Scientist: The target is a 4-vinyl reductase 4VR domain-containing protein from an Acidobacteriota bacterium.

Target sequence: MTAITNPTREALAGGRVKGAMVRAHLQFVRDRIGEAALERTLAAIPESVAAEVNGILVSSWCKFESLVVLDQTIARVSGREPHMVMRELGRHSAQINLSTLYRAFHRDDIHEFFRHSATLHRQFQDFGDCVYEQLGPASGRMSIRGAKCFSPTYCSSEAGYLEEVIATHGGTSAHVSESACQCANDDHCVFELRWH

Starting minibinder: NIENVDVSNMSMDELKMLLEMAEKLPEDKKPKVLLKIFKKLISIVLKTGKYSDKILEVLFDVVAAFSPSEKDKAEEELEKMKAEAEQ

Folding the sequences together gives this model.
Amino acid sequence: MTAITNPTREALAGGRVKGAMVRAHLQFVRDRIGEAALERTLAAIPESVAAEVNGILVSSWCKFESLVVLDQTIARVSGREPHMVMRELGRHSAQINLSTLYRAFHRDDIHEFFRHSATLHRQFQDFGDCVYEQLGPASGRMSIRGAKCFSPTYCSSEAGYLEEVIATHGGTSAHVSESACQCANDDHCVFELRWH
Amino acid sequence: NIENVDVSNMSMDELKMLLEMAEKLPEDKKPKVLLKIFKKLISIVLKTGKYSDKILEVLFDVVAAFSPSEKDKAEEELEKMKAEAEQ
């Protein structure tokens, strides 16, 4: 867990994430850490970042670098191990943003849902191309290629997000791990998904 | 009086614009407009059995804009609409 290096400034620049994602991360702090922690988080980030994230509209776009600063600060304020709390944040984000959509579409085939989620990847971020590959009845692989922006906290949150998608579809003992990571100098990020 | 807007004949582009306007409304009006957009989008999906990337984009944003209690209400309405569509 200590092998992941901090990203370069170039790895943080040029990409954007949807305001809905930023709001879900702020809502995680409120829901799981507390209102006082949310206030401390907003006070601890640079003023320009706070102006961008606080009250951000769902439909607008936020700089990826600002999301990373926010998430690093969330982890620090939480007092918890950063990768663990970011993973929990990712799971919570999926609960907030996807549970109603899942109910609306009622998909029994988790692999079809993952294929669809991959095609919608660009609705959440304007960088990278997501590809899903089924590997077995209860396993698959999600690859994010061509991403100019990456960060260890974001990778951890993505892993948690994918775990919650599995759980929402009735998968038990969901496990998501990275077999390749741009933060570790691989060409692109690869998430291995397994459940029961 | 935007909370009484008629969405029945709006295009997807018009619904997206309405969502963007609704996000800026006072808290007592915003949920009413969001729920109208939500119900319109769900109606299209239930009637056609299909969804497009544009429908999902707007629907995702509407759902993300609801508070937790508003999400619960929207889900109750969704279940009613699904039950009516099956009759």

Colleague: Every structure and outcome here is a computed prediction, with no measurement behind it.

Scientist: What does Leu59→Asn + Val63→Leu + Leu78→Phe do to the binder?

Colleague: Predicted affinity decreases. In helix 3, Leu59 lies against the target's Leu101 and Phe105, whereas polar Asn only grazes that oily surface. Leu63 still meets target Thr100, but helix 4's Phe78 loses target Arg103. The starting design remains the template.

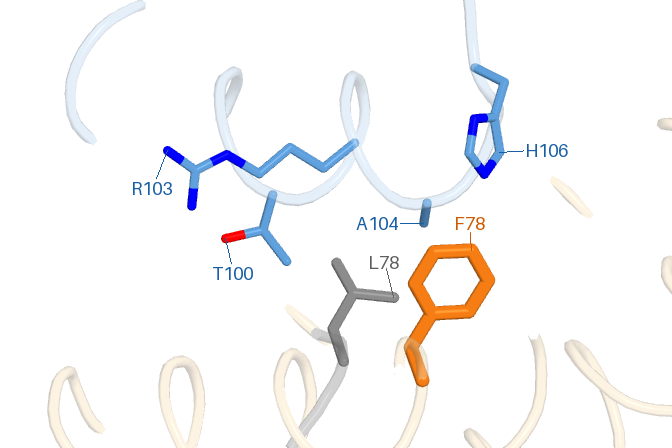
Leu78→Phe beside target Arg103 and Ala104, with the old side chain gray, the new one orange and target residues blue. These views use one predicted model apiece and draw its polar contacts as dashes; a bond that most other predictions lack is treated as absent in the text.

Scientist: And Phe38→His + Leu56→Met + Phe60→Asp?

Colleague: Predicted affinity decreases sharply, and no reliable binding arrangement emerges. Helix 2's Phe38 had touched target Thr100, while helix 3's Leu56 and Phe60 covered a hydrophobic patch including target Leu101, Leu120 and Phe124. Burying Asp's charge there is probably costly.

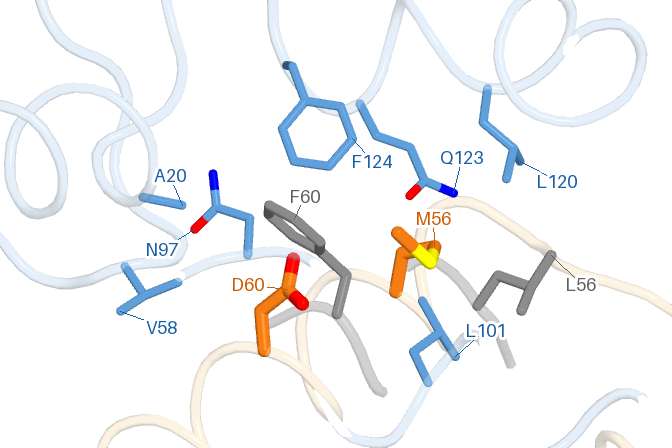
Phe60→Asp and Leu56→Met with target Leu101, Leu120 and Phe124.

Scientist: How about Ile2→Leu + Asp61→Leu + Ala64→Ile?

Colleague: Predicted affinity increases, and this becomes the template. In helix 3, Leu61 trades a salt bridge to target Lys18 for contact with Phe124, while Ile64 reaches beyond target Val58 to Ala20 and Asn97. Fuller hydrophobic burial is a plausible reason. Position 2, in a loop, makes no lasting contact.

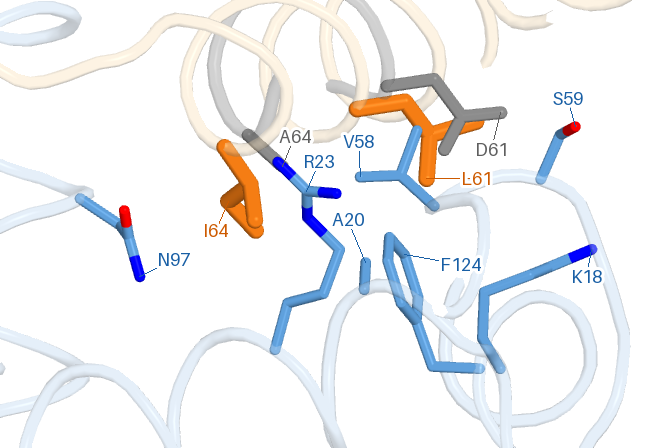
Ala64→Ile and Asp61→Leu among target Lys18, Ala20, Val58 and Phe124.

Scientist: From there, Leu56→Thr + Leu61→Tyr + Leu78→Trp?

Colleague: There is a large decrease in predicted affinity. Tyr61 adds a hydrogen bond to the target's Gln123 backbone, but Thr56 loses target His116, and Trp78 leaves target Arg103 and Ala104 for Phe105. The binder shifts, perhaps to accommodate the bulky rings.

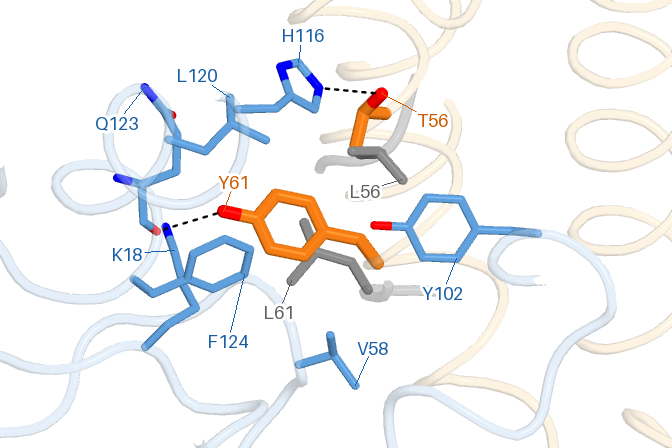
Leu61→Tyr and Leu56→Thr with target Tyr102, Leu120 and Gln123.

Scientist: What about Leu56→Met + Lys71→Ile + Leu78→Tyr?

Colleague: Predicted affinity decreases steeply. Met56 exchanges the target's His116 and Leu120 for Tyr102. In helix 4, Ile71 cannot make lysine's hydrogen bond to the target's Ile96 backbone, and Tyr78 merely brushes target Phe105.

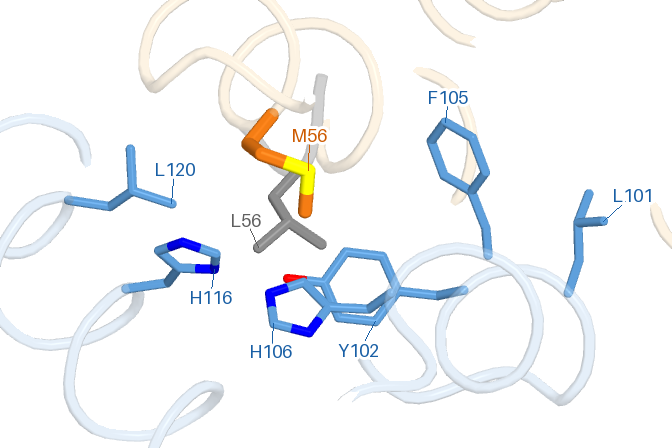
Leu56→Met near target Tyr102, His116 and Leu120.

Scientist: Suppose we take Glu23→Ser + Asp53→Trp + Lys71→Tyr.

Colleague: Predicted affinity decreases greatly, with no trustworthy placement of the binder. In the template, helix 1's Glu23 hydrogen-bonds to the target's Val58 and Ser59, helix 3's Asp53 to His116, and Lys71 to Ile96. Replacing these polar anchors together may be too much.

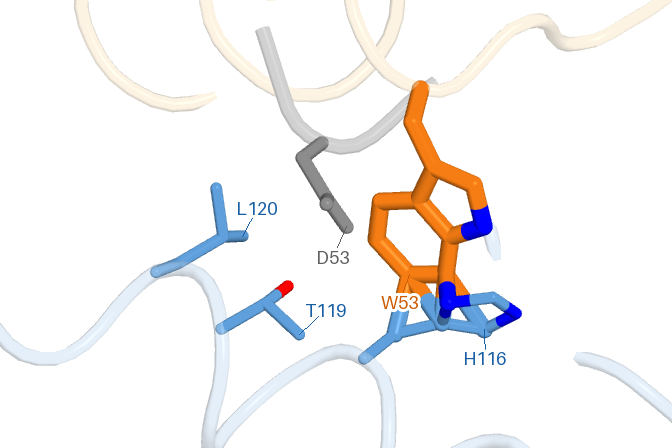
Asp53→Trp beside target His116, Thr119 and Leu120.

Scientist: And Phe60→Leu + Ala65→Ser, both in helix 3?

Colleague: Predicted affinity is essentially unchanged, so the template stays. Leu60 keeps target Leu101 and trades Leu98 and Phe113 for Asn97 and Phe124, suggesting that a ring is optional. Ser65 only skims target Arg23 and Val58, which Ala65 engaged.

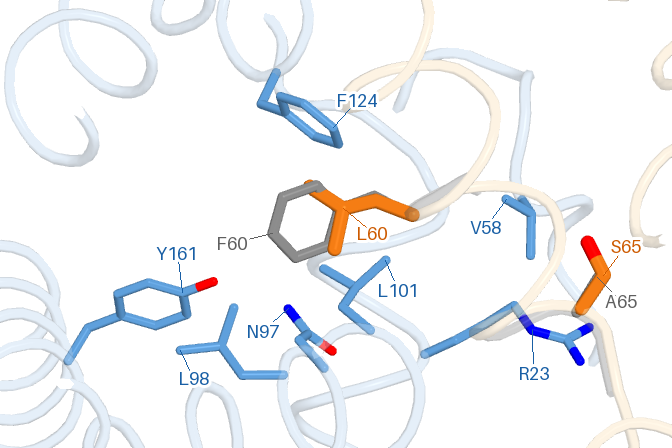
Phe60→Leu and Ala65→Ser with target Arg23, Val58, Leu101 and Phe124.

Scientist: What happens with Glu20→Gln + Glu57→Asp?

Colleague: A large decrease in predicted affinity follows. Helix 1's Gln20 loosens its contact with target Ser59, while helix 3's Asp57 still meets Gln123. Binder Leu61 also loses target Phe124. Asp favors helices less than Glu does, but the contacts hardly explain so big an effect.

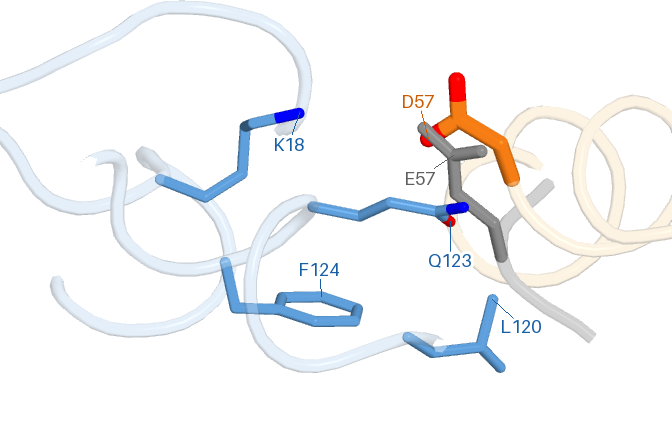
Glu57→Asp near target Lys18, Gln123 and Phe124.

Scientist: And Leu61→Asp + Glu75→Val?

Colleague: Predicted affinity decreases substantially. Asp61 regains the salt bridge to target Lys18 but loses Phe124. In helix 4, Val75 forfeits glutamate's hydrogen bond to target Thr100 and its salt bridge to Arg103, bonds a hydrocarbon side chain cannot make.

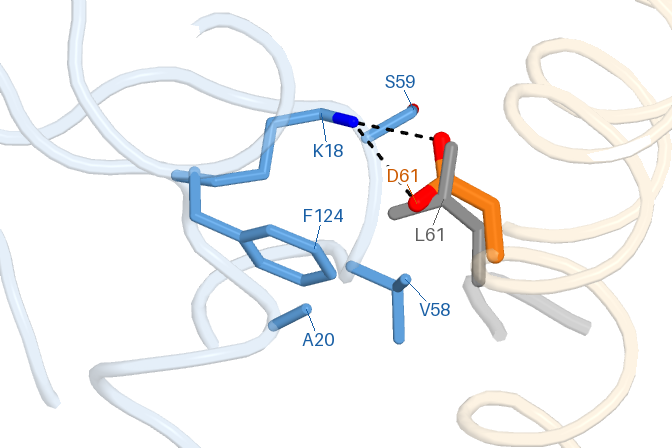
Leu61→Asp with target Lys18, Val58 and Phe124.

Scientist: How does Tyr51→Gly + Leu61→Phe + Ala65→Gln fare?

Colleague: Predicted affinity decreases by a wide margin. Tyr51, in the loop before helix 3, rests against target Phe105 and His116 and hydrogen-bonds to Arg107; glycine loses nearly all of that. Position 65 loses its backbone bond to target Arg23. Phe61 additionally reaches target Lys18 and Ala20, without rescuing the design.

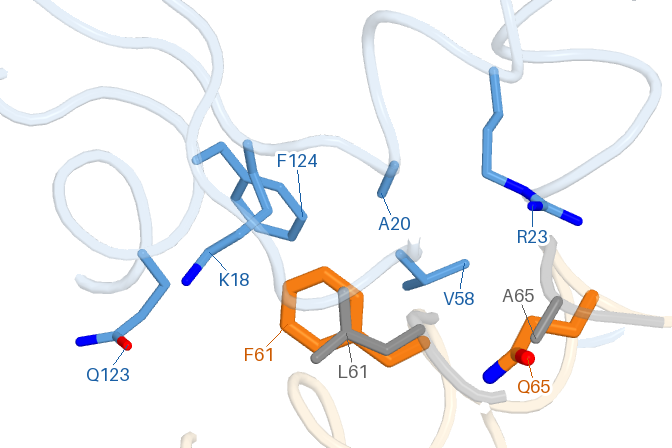
Leu61→Phe and Ala65→Gln among target Lys18, Ala20, Arg23 and Val58.

Scientist: What of Leu59→His + Pro68→Met?

Colleague: Predicted affinity decreases heavily. His59 loses target Leu101 and the binder moves, although helix 4's Met68 finds target Ile96. As with Asn59, a polar group seems ill suited to this nonpolar spot.

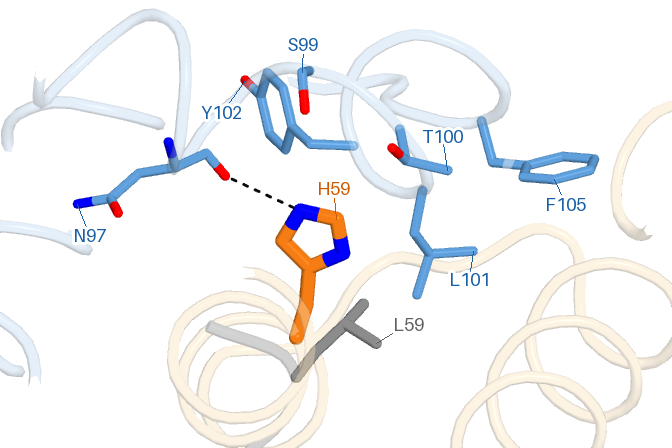
Leu59→His near target Thr100, Leu101 and Phe105.

Scientist: And Glu23→Asp + Leu46→Val + Glu57→Ala?

Colleague: Predicted affinity decreases. The shorter Asp23 preserves the hydrogen bonds but no longer nestles against target Val58. Helix 2's Val46 loses a faint contact with target Ala104, and Ala57 keeps Gln123. Small packing losses may add up.

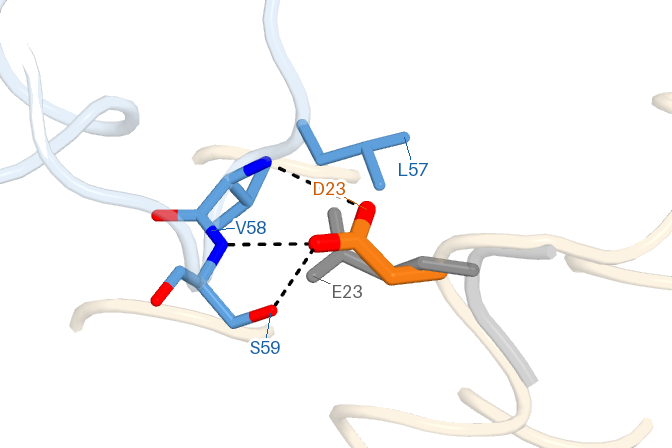
Glu23→Asp beside target Leu57, Val58 and Ser59.

Scientist: What comes of Leu61→Asp + Ile64→Ala + Pro68→Ser?

Colleague: A decrease in predicted affinity. Positions 61 and 64 revert, recovering the bridge to target Lys18 but giving up their contacts with Phe124, Ala20 and Asn97. That supports the hydrophobic pair's value, though Ser68, which loses a glancing contact with target Gln27, could contribute.

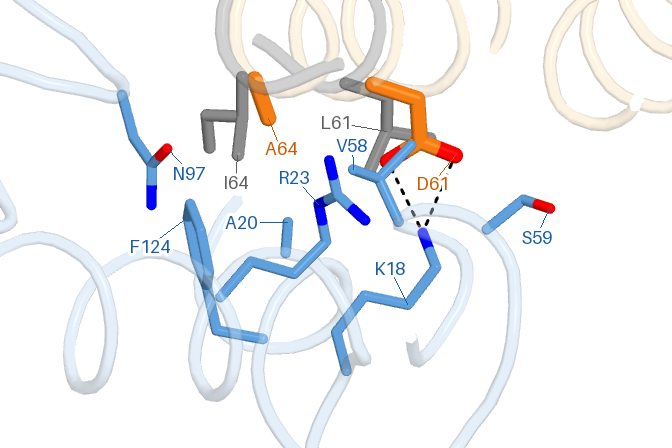
Leu61→Asp and Ile64→Ala with target Lys18, Ala20, Asn97 and Phe124.

Scientist: And Tyr51→Ala + Glu57→Arg?

Colleague: Predicted affinity decreases strongly. Ala51 retains target Phe105 but loses Arg107 and His116, again suggesting that tyrosine's reach matters. Arg57 still meets target Gln123, though its positive charge may sit poorly near the target's Lys18.

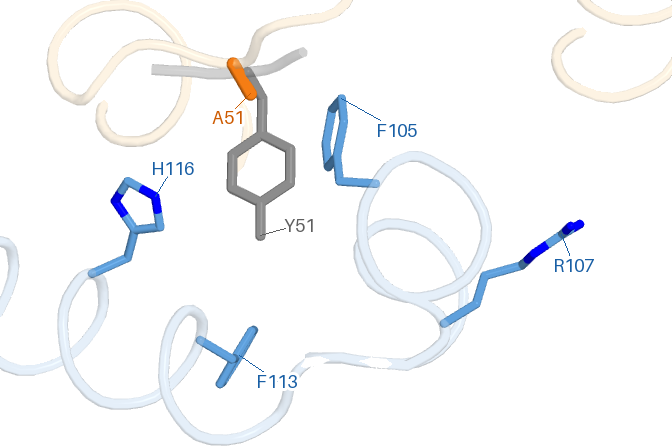
Tyr51→Ala near target Phe105, Arg107 and His116.

Scientist: How about Glu57→Phe + Lys71→Arg?

Colleague: Predicted affinity increases, making this the template. Glu57 touched only target Gln123, whereas the Phe ring also lies against Lys18 and Phe124. Arg71 loses the bond to target Ile96 and makes just light contact. The extended packing is the likelier cause, but neither swap appears alone.

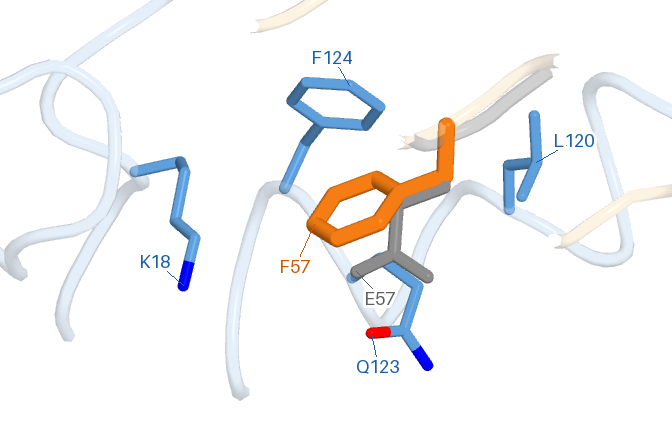
Glu57→Phe among target Lys18, Gln123 and Phe124.

Scientist: From there, Ile64→Val + Leu78→Asn?

Colleague: Predicted affinity decreases. The smaller Val64 keeps target Ala20 and Val58 but loses Asn97. Asn78 keeps target Ala104 but loses Arg103, whose long hydrocarbon stem probably suits leucine better.

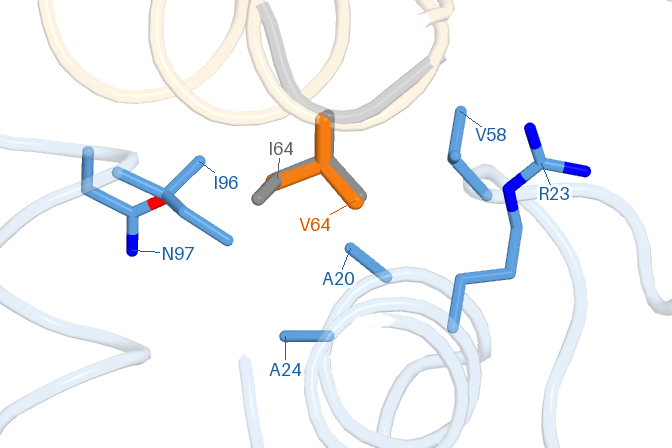
Ile64→Val with target Ala20, Val58 and Asn97.

Scientist: And Asp53→Asn + Phe60→Met + Glu79→Ala?

Colleague: Predicted affinity holds about level, and the template stays. Asn53 preserves the hydrogen bond to target His116, so the charge seems dispensable. Met60 keeps target Asn97 and Phe124 but covers less than Phe did. Helix 4's Ala79 drops a salt bridge to target Arg103.

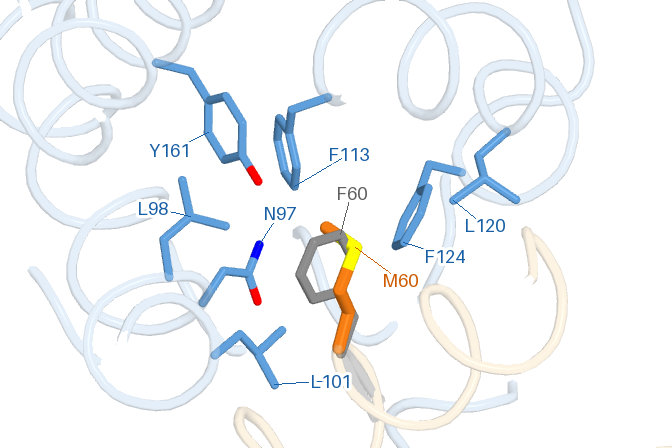
Phe60→Met among target Asn97, Leu101 and Phe124.

Scientist: Which design is best overall?

Colleague: The one carrying Ile2→Leu + Glu57→Phe + Asp61→Leu + Ala64→Ile + Lys71→Arg. Its interface is confidently modelled, and its predicted affinity is far above the starting design's.

Final sequence: NLENVDVSNMSMDELKMLLEMAEKLPEDKKPKVLLKIFKKLISIVLKTGKYSDKILFVLFLVVIAFSPSERDKAEEELEKMKAEAEQ

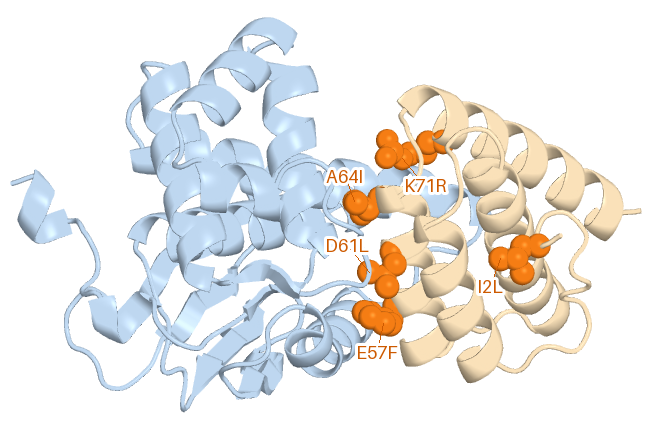
The whole final complex, with the target pale blue, the binder pale orange and side chains that differ from the start as orange spheres.

Scientist: So what does this target want from a binder?

Colleague: The predictions favor a broad hydrophobic face on helix 3. Binder Leu56, Leu59 and Phe60 cover the target's Leu101, Phe105 and Leu120, with Leu or Met apparently tolerated at 60. Phe57 extends that face over target Lys18 and Phe124, while Leu61 and Ile64 lie against target Val58.

Around it, they favor binder Tyr51 against target Phe105 and His116, Leu78 against Arg103 and Ala104, and polar anchors: Glu23 to the target's Val58–Ser59 loop, Asp or Asn at 53 to His116, and Glu75 to Thr100 and Arg103.

Since the swaps come in groups, individual roles are inferred. Still, the predictions argue against polar residues at binder position 59, Asp at 60 or 61, smaller side chains at 51 or 64, and aromatic rings at 78.